# A nanobody against a Telluribacter LytTR family protein

A glutamate on a loop of the target lies amid asparagine, leucine and aromatic side chains, offering both a negative charge and hydrogen-bonding atoms. The target is a LytTR family DNA-binding domain-containing protein from Telluribacter, possibly a single domain of it, and the binder is a nanobody. Nothing here is measured in a lab: every structure and outcome is a computed prediction.

Target sequence: MHLYPSVSTPKVPSVHVGAHTHVNPNTIVRMVALRNYTQLFFTDRKSFIVSRTLKYLEETLQPYGNFVRINRHESVNELYVKKCLKSGVVILRDESRIVPSRRRAKKTFEYFNGVQRLY

Starting nanobody: EVQLVESGGGLVQPGGSLRLSCTASGMVSDILKMGWYRQAPGNQRELAATITSWGRTYYADSVKGRFTISRDKNTVYLQMNSLKPEDTAVYYCHLLRLLSGLPSGEYWGQGTQVTVSS

Computed backbone of the complex, before any changes:
């Protein structure tokens, strides 16, 4: 029997982030608010800017559950967090540092250190 | 390379329970996330549940309170309680790991059928 399958390889659903662009949420490293725009940073493509607010994008991406707001203008994908210091400072896998707002510092630390990490 | 072996699917009556399991075999290191996606005929694949290397669990609204994801080493489980006919789908195990320091190692199981029918 020779069936001609139309699509056999499953993929993570792409999410529309604006600018007629759909992306795999796992490839988003962080999102940075720039006044009325948000810049999205990726592992596998050049960053780009969309005319959606950071809050809107967080809500759109919430079902995928990987994004954490660190301060008023920046959300990170927890998959790319290497560690979180007791101060709440988040160290990404590329060694960049994201400083939490004062109100978020304790909650940020507890978010990354309040559960047993899986390896 | 990494291979995902799923089990636990089957036919169950509404209100019943099933437990899916998925074991990653082969050389598996630096797992960032494991999870379950599901696809009913004619529909797009959708997230059901994931668990990250930070121990965080995430659920689709349609399954919250009824499904529980857990992980033990290289095995991820999905406990599905209070099953409804709309949960009928092929359930796919998903694994994301680091490759060359990037979260680009994405793997899928072949799927296990869950059918909820009287």
């Amino acid at each position: 029997m020779h069936l001609y399958p139309s699509v056999s390889t499953p993929k993570v659903p792409s999410v529309h982030v604006g600018a007629h662009t759909h992306v795999n949420p796992n490839t988003i490293v962080r999102m940075v608010a720039l006044r009325n725009y948000t810049q999205l940073f990726f592992t596998d493509r050049k960053s780009f800017i969309v005319s959606r607010t950071l809050k809107y994008l967080e809500e759109t991406l919430q079902p995928y559950g990987n994004f954490v707001r660190i301060n008023r203008h920046e959300s990170v994908n927890e998959l790319y967090v290497k560690k979180c210091l007791k101060s709440g400072v988040v160290i990404l896998r590329d060694e960049s540092r994201i400083v939490p707002s004062r109100r978020r510092a304790k909650k940020t630390f507890e978010y990354f250190n309040g559960v047993q990490r899986l390896y | 390379e990494v291979q995902l072996v799923e089990s636990g699917g089957g036919l169950v009556q509404p209100g019943g329970s099933l437990r899916l399991s998925c074991t990653a075999s082969g050389m598996v290191s630096d797992i960032l996330k494991m999870g379950w996606y599901r696809q009913a005929p004619g529909n797009q694949r959708e997230l059901a549940a994931t668990i990250t290397s930070w121990g965080r669990t995430y659920y689709a609204d349609s399954v919250k309170g009824r499904f529980t994801i857990s992980r033990d080493k290289n095995t991820v489980y999905l406990q599905m309680n209070s099953l409804k006919p709309e949960d009928t789908a092929v359930y796919y195990c998903h694994l994301l790991r680091l490759l060359s320091g990037l979260p680009s190692g994405e793997y899928w199981g072949q799927g296990t059928q869950v059918t909820v029918s009287s």

Numbering runs sequentially along each chain, without an antibody scheme. The nanobody's CDR2 loop surrounds that glutamate, Glu78, while CDR1, CDR3 and the framework touch other patches. Each round mutates the baseline, the best design so far.

## Round 1: proline 103 to lysine, glutamate 106 to tyrosine

This variant is predicted to bind about as well as the baseline, which stays. In CDR3, Lys103 loses proline's packing against the target's Thr43 and Tyr80, while Tyr106 gains packing on the target's Val12 and Asn26 and a hydrogen bond to the latter. Gains and losses may cancel.

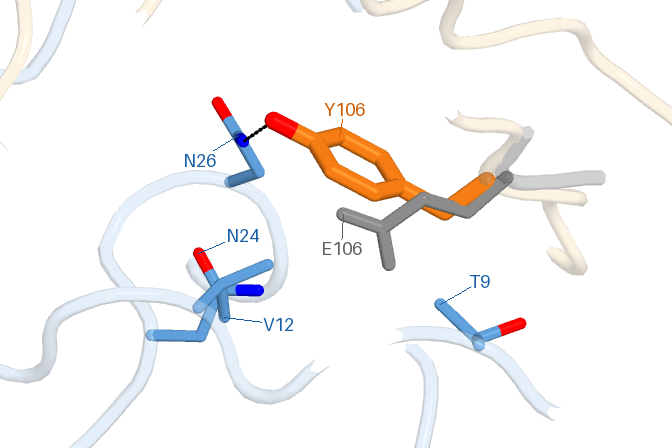
Glutamate 106 to tyrosine, with the old side chain gray, the new one orange, and target residues including Val12 and Asn26 blue. The close-ups each come from a single predicted structure, whose polar contacts are dashed; the text goes by what most predictions agree on, which may be fewer bonds.

## Round 2: histidine 94 to asparagine

The modelled binder is about as sticky as before, so the baseline stands. His94 in CDR3 rests on the target's Val12, whereas the smaller asparagine finds no lasting partner. That contact seems dispensable.

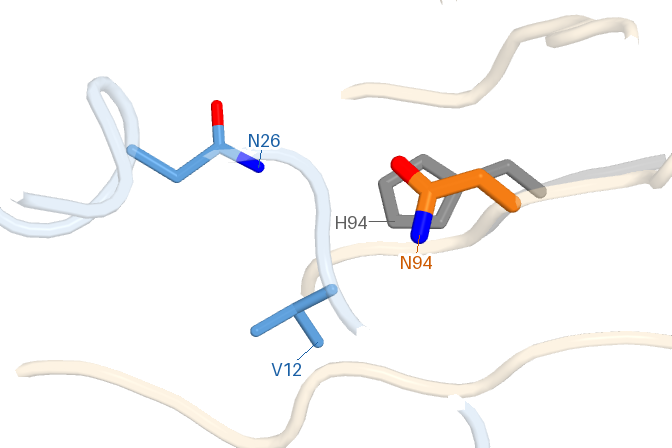
Histidine 94 to asparagine, beside the target's Val12 and Asn26.

## Round 3: tyrosine 58 to alanine, glutamate 106 to glutamine

Predicted binding falls far below the baseline, and the pair is dropped. Tyr58 in CDR2 hydrogen-bonds to the target's Glu78, Tyr111 and Gly65 backbone, which alanine's methyl group cannot do. Glu106 only grazes the target, making position 58 the likelier cause, but the variant has no reliable pose to inspect.

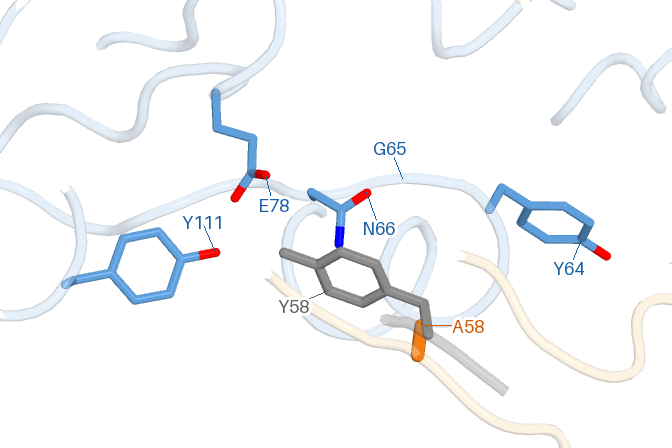
Tyrosine 58 to alanine, near the target's Gly65, Glu78 and Tyr111.

## Round 4: arginine 56 to glutamate

This variant may well bind far less tightly and is discarded. Arg56 in CDR2 lies against the target's Glu78 and Tyr111, hydrogen-bonding to the latter's backbone. No dependable pose emerges, but placing one negative charge beside another is plausibly repulsive.

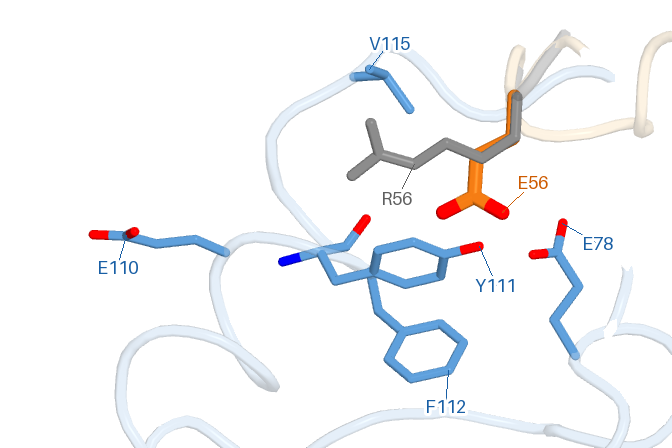
Arginine 56 to glutamate, overlaid on the earlier pose near the target's Glu78 and Tyr111.

## Round 5: lysine 33 to glutamine, glycine 55 to tyrosine

Together these mutations reduce predicted binding, and neither is kept. In CDR1, Gln33 trades lysine's contacts with the target's Asn26 and Leu79 for a hydrogen bond to its Asn66. Tyr55 only brushes the target's Leu118, while the binder's Ile51 and Ser53 lose hold of that residue. Replacing a flexible glycine may disturb CDR2, though the two effects cannot be separated.

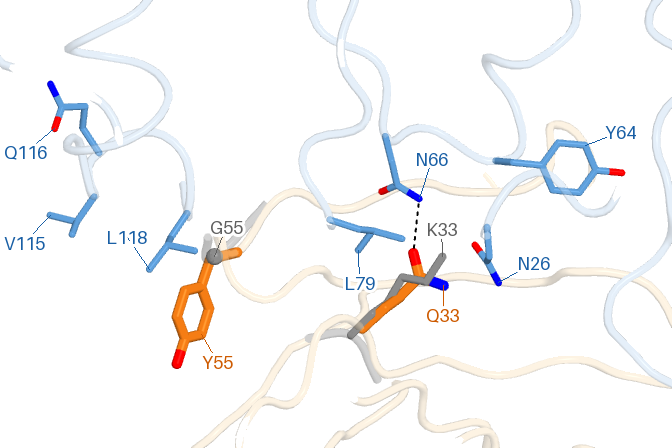
Lysine 33 to glutamine and glycine 55 to tyrosine, with the target's Asn26, Asn66, Leu79 and Leu118.

## Round 6: tyrosine 58 to asparagine

This mutation is expected to raise affinity and enters the baseline. Tyrosine's contacts with the target's Gly65, Glu78 and Tyr111 give way to a hydrogen bond with its Asn66. A compact amide may suit this spot better than a large ring, while keeping polar atoms that alanine lacks.

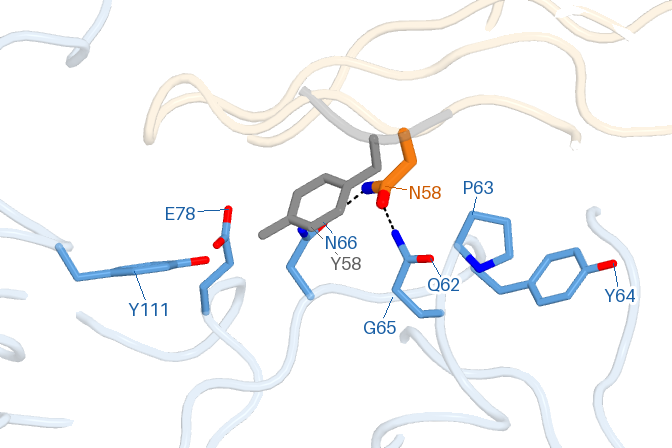
Tyrosine 58 to asparagine, among the target's Gly65, Asn66, Glu78 and Tyr111.

## Round 7: arginine 56 to glutamate, with Asn58 in place

The prediction is much worse binding, so arginine stays. Arg56 now packs against the target's Tyr111 and bonds to its backbone. Glutamate cannot donate that hydrogen bond, and again no convincing pose appears.

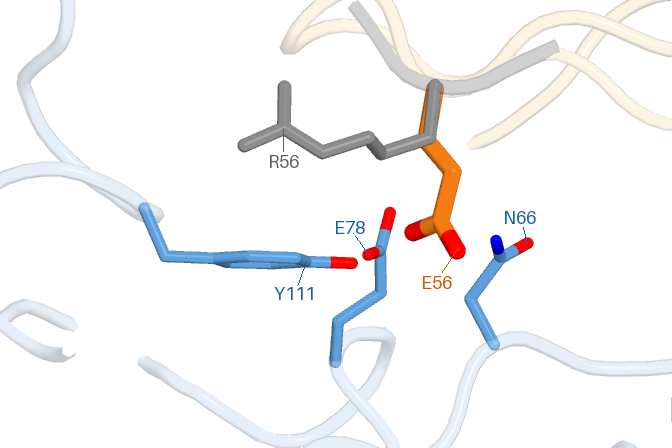
Arginine 56 to glutamate, overlaid on the earlier pose near the target's Asn66, Glu78 and Tyr111.

## Round 8: arginine 56 to tyrosine

Tyrosine makes the modelled binder far less sticky and is rejected. With no trustworthy pose, the fate of the contacts with the target's Tyr111 is unknown. Since a neutral ring also fares badly, repulsion alone seems insufficient to explain this position; arginine's own charge and shape probably matter.

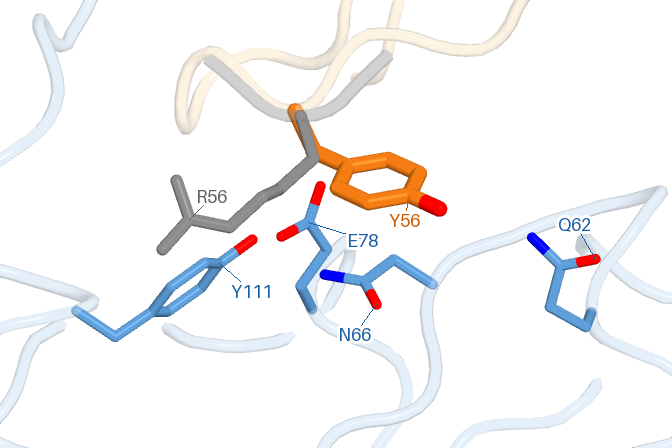
Arginine 56 to tyrosine, near the target's Glu78 and Tyr111.

## Round 9: arginine 56 to lysine, leucine 96 to glutamine

Computed binding trails the baseline by a wide margin, and both mutations are dropped. Lysine keeps the charge but lacks arginine's flat, multi-donor tip. In CDR3, glutamine makes polar a side chain that rests on the target's Asn26. The pose is unresolved, and either change could be responsible.

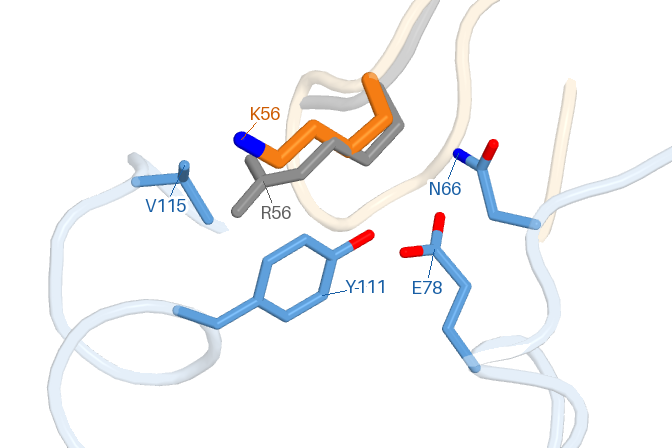
Arginine 56 to lysine, near the target's Asn66, Glu78 and Tyr111.

## Round 10: leucine 32 to tryptophan, leucine 96 to glycine

This pair may well bind far less tightly, leaving the baseline unchanged. Leu32 in CDR1 skims the target's Leu79 and Arg93, where tryptophan might crowd, and glycine removes the side chain touching the target's Asn26. Without a reliable pose, both explanations remain guesses.

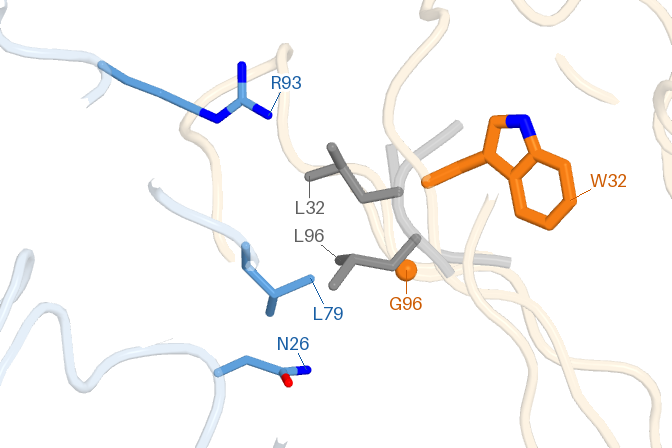
Leucine 32 to tryptophan and leucine 96 to glycine, overlaid on the earlier pose with the target's Asn26, Leu79 and Arg93.

## Round 11: leucine 32 to valine, serine 104 to glutamine

These mutations boost predicted binding, and both carry forward. Val32 settles against the target's Leu79, while CDR3 position 104 has no consistent contact before or after. The binder's Lys33 and Thr52 gain contacts with the target's Asn66, although its Arg56 and Asn58 each lose a hydrogen bond. A snugger fit from the shorter valine is plausible but untested alone.

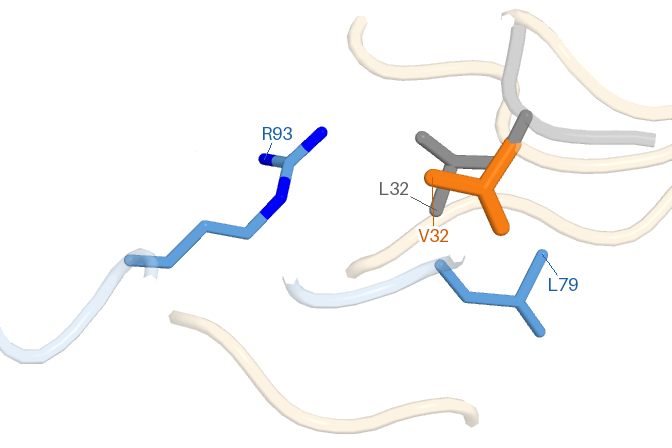
Leucine 32 to valine, beside the target's Leu79 and Arg93.

## Round 12: threonine 52 to leucine, serine 53 to arginine

Affinity is expected to drop sharply, so neither CDR2 mutation is kept. Thr52 nestles among the target's Asn66, Glu78 and Leu79, hydrogen-bonding to Glu78. Leucine lacks the hydroxyl and retains only packing on Glu78. Arg53 brings positive charge near the target's Arg93, and the binder shifts position. Both changes could contribute.

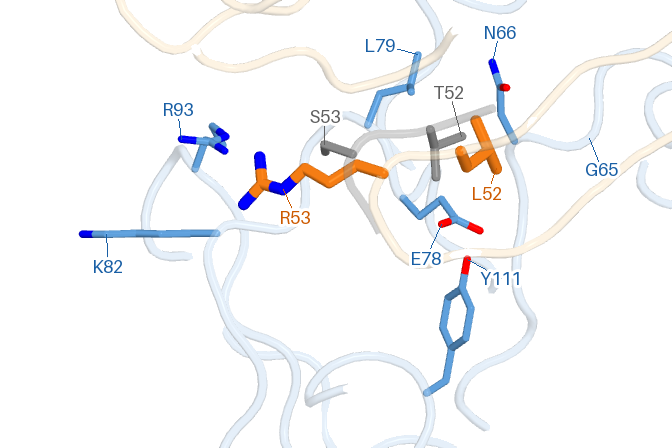
Threonine 52 to leucine and serine 53 to arginine, with the target's Asn66, Glu78, Leu79 and Arg93.

## Round 13: lysine 33 to aspartate, leucine 102 to tyrosine

This variant is predicted to bind much worse and is set aside. Asp33 still touches the target's Leu79 but loses lysine's hydrogen bonds to its Asn26, Asn66 and Tyr64 backbone. In CDR3, Tyr102 loses leucine's contact with the target's Thr43. New hydrogen bonds elsewhere apparently do not compensate.

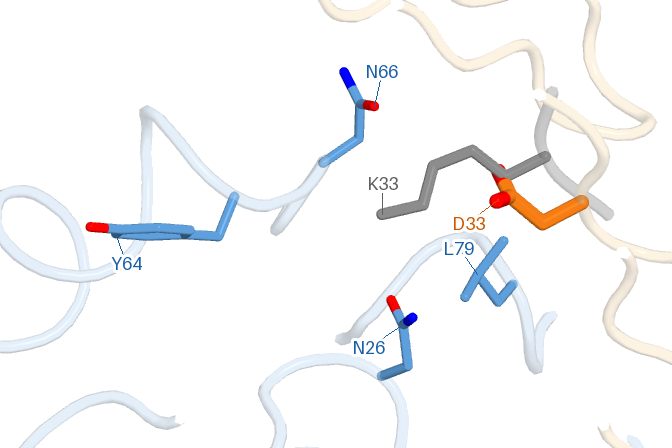
Lysine 33 to aspartate, among the target's Asn26, Tyr64, Asn66 and Leu79.

## Round 14: threonine 52 to arginine

The modelled binder becomes far less sticky, so threonine stays. Arginine might seem a natural partner for the target's Glu78, yet no credible pose forms. As with leucine, the space threonine fills between the target's Asn66, Glu78 and Leu79 may be too tight.

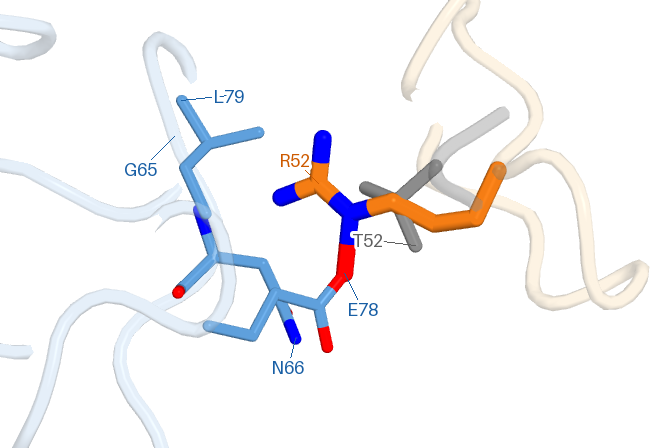
Threonine 52 to arginine, among the target's Asn66, Glu78 and Leu79.

## Round 15: aspartate 30 to tyrosine, serine 53 to arginine

Predicted binding lags far behind the baseline, which holds. Tyr30 in CDR1 gives up aspartate's salt bridge with the target's Arg93, and the binder's Arg53 again approaches that same positive residue. Losing an attraction while adding a repulsion probably explains the result.

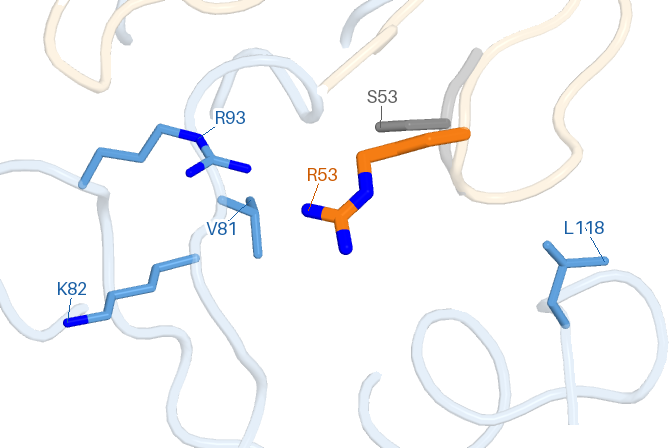
Serine 53 to arginine, near the target's Lys82, Arg93 and Leu118.

## Round 16: tryptophan 54 to leucine, leucine 96 to isoleucine

This variant may well bind much more weakly and is not kept. Trp54 in CDR2 spans the target's Glu78, Val81, Lys82, Phe112 and Arg117, and hydrogen-bonds to the Glu78 backbone. Leucine reaches only Phe112, and the binder's pose moves. Ile96 still touches the target's Asn26, making the lost ring the likelier cause.

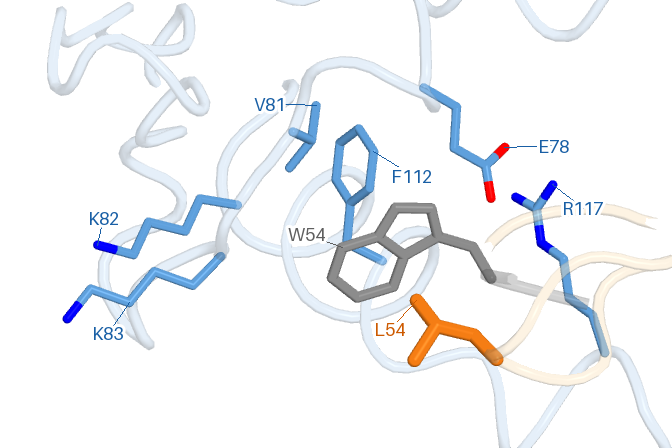
Tryptophan 54 to leucine, among the target's Glu78, Val81, Lys82, Phe112 and Arg117.

## Round 17: lysine 33 to glutamine, leucine 98 to isoleucine

This pair is expected to raise affinity and becomes the baseline. Of lysine's contacts, Gln33 keeps only the hydrogen bond to the target's Asn66. In CDR3, Ile98 retains packing on the target's Tyr80 and Arg93, adding Leu79 and a backbone hydrogen bond to Arg93. The binder's Asn58, Ser100 and Gln104 also gain hydrogen bonds. Gln33 fared worse alongside Tyr55, so its effect may depend on context, or its partners may drive both results.

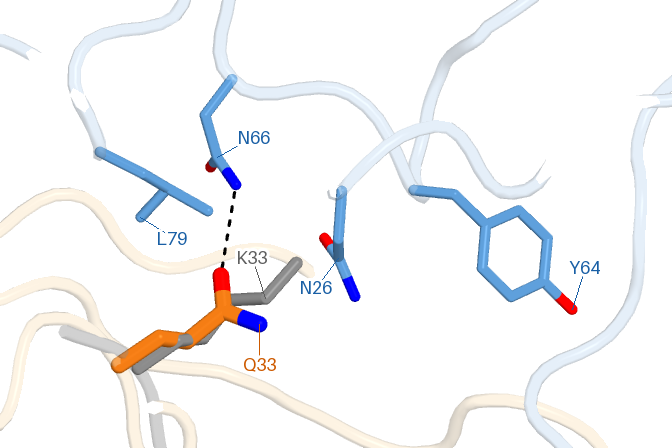
Lysine 33 to glutamine, among the target's Asn26, Tyr64, Asn66 and Leu79.

## The resulting design

The best design overall carries Val32, Gln33, Asn58, Ile98 and Gln104. It is predicted to bind far better than the starting nanobody, with a confidently modelled interface.

Final nanobody: EVQLVESGGGLVQPGGSLRLSCTASGMVSDIVQMGWYRQAPGNQRELAATITSWGRTNYADSVKGRFTISRDKNTVYLQMNSLKPEDTAVYYCHLLRILSGLPQGEYWGQGTQVTVSS

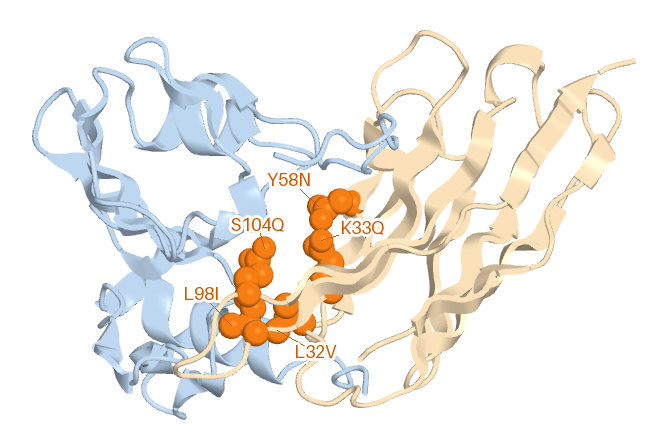
The final complex, with the target pale blue, the binder pale orange and side chains that differ from the start as orange spheres.

## What this target wants from a binder

The predictions favor a CDR2 fitted closely around the target's Glu78: a small hydroxyl-bearing threonine at 52, a broad tryptophan at 54 and arginine at 56. In the final model, that arginine forms a salt bridge with Glu78 and bonds to the target's Gly65 and Phe67 backbone. The evidence is clearest for binder positions 52 and 56, which were mutated alone.

The target's Asn66 appears to suit amides at binder positions 58 and 33, and its Leu79 suits branched hydrophobic side chains at 32 and 98, although only Asn58 was tested by itself. The target's Arg93 pairs with the binder's Asp30. Framework residues cover the target's Pro10 to Pro13, where the binder's His94 seems replaceable.

The predictions argue against bulk at binder position 52 and against replacing Arg56. From paired mutations, they also caution against positive charge at 53, negative charge at 33, a smaller side chain at 54 and losing the acid at 30.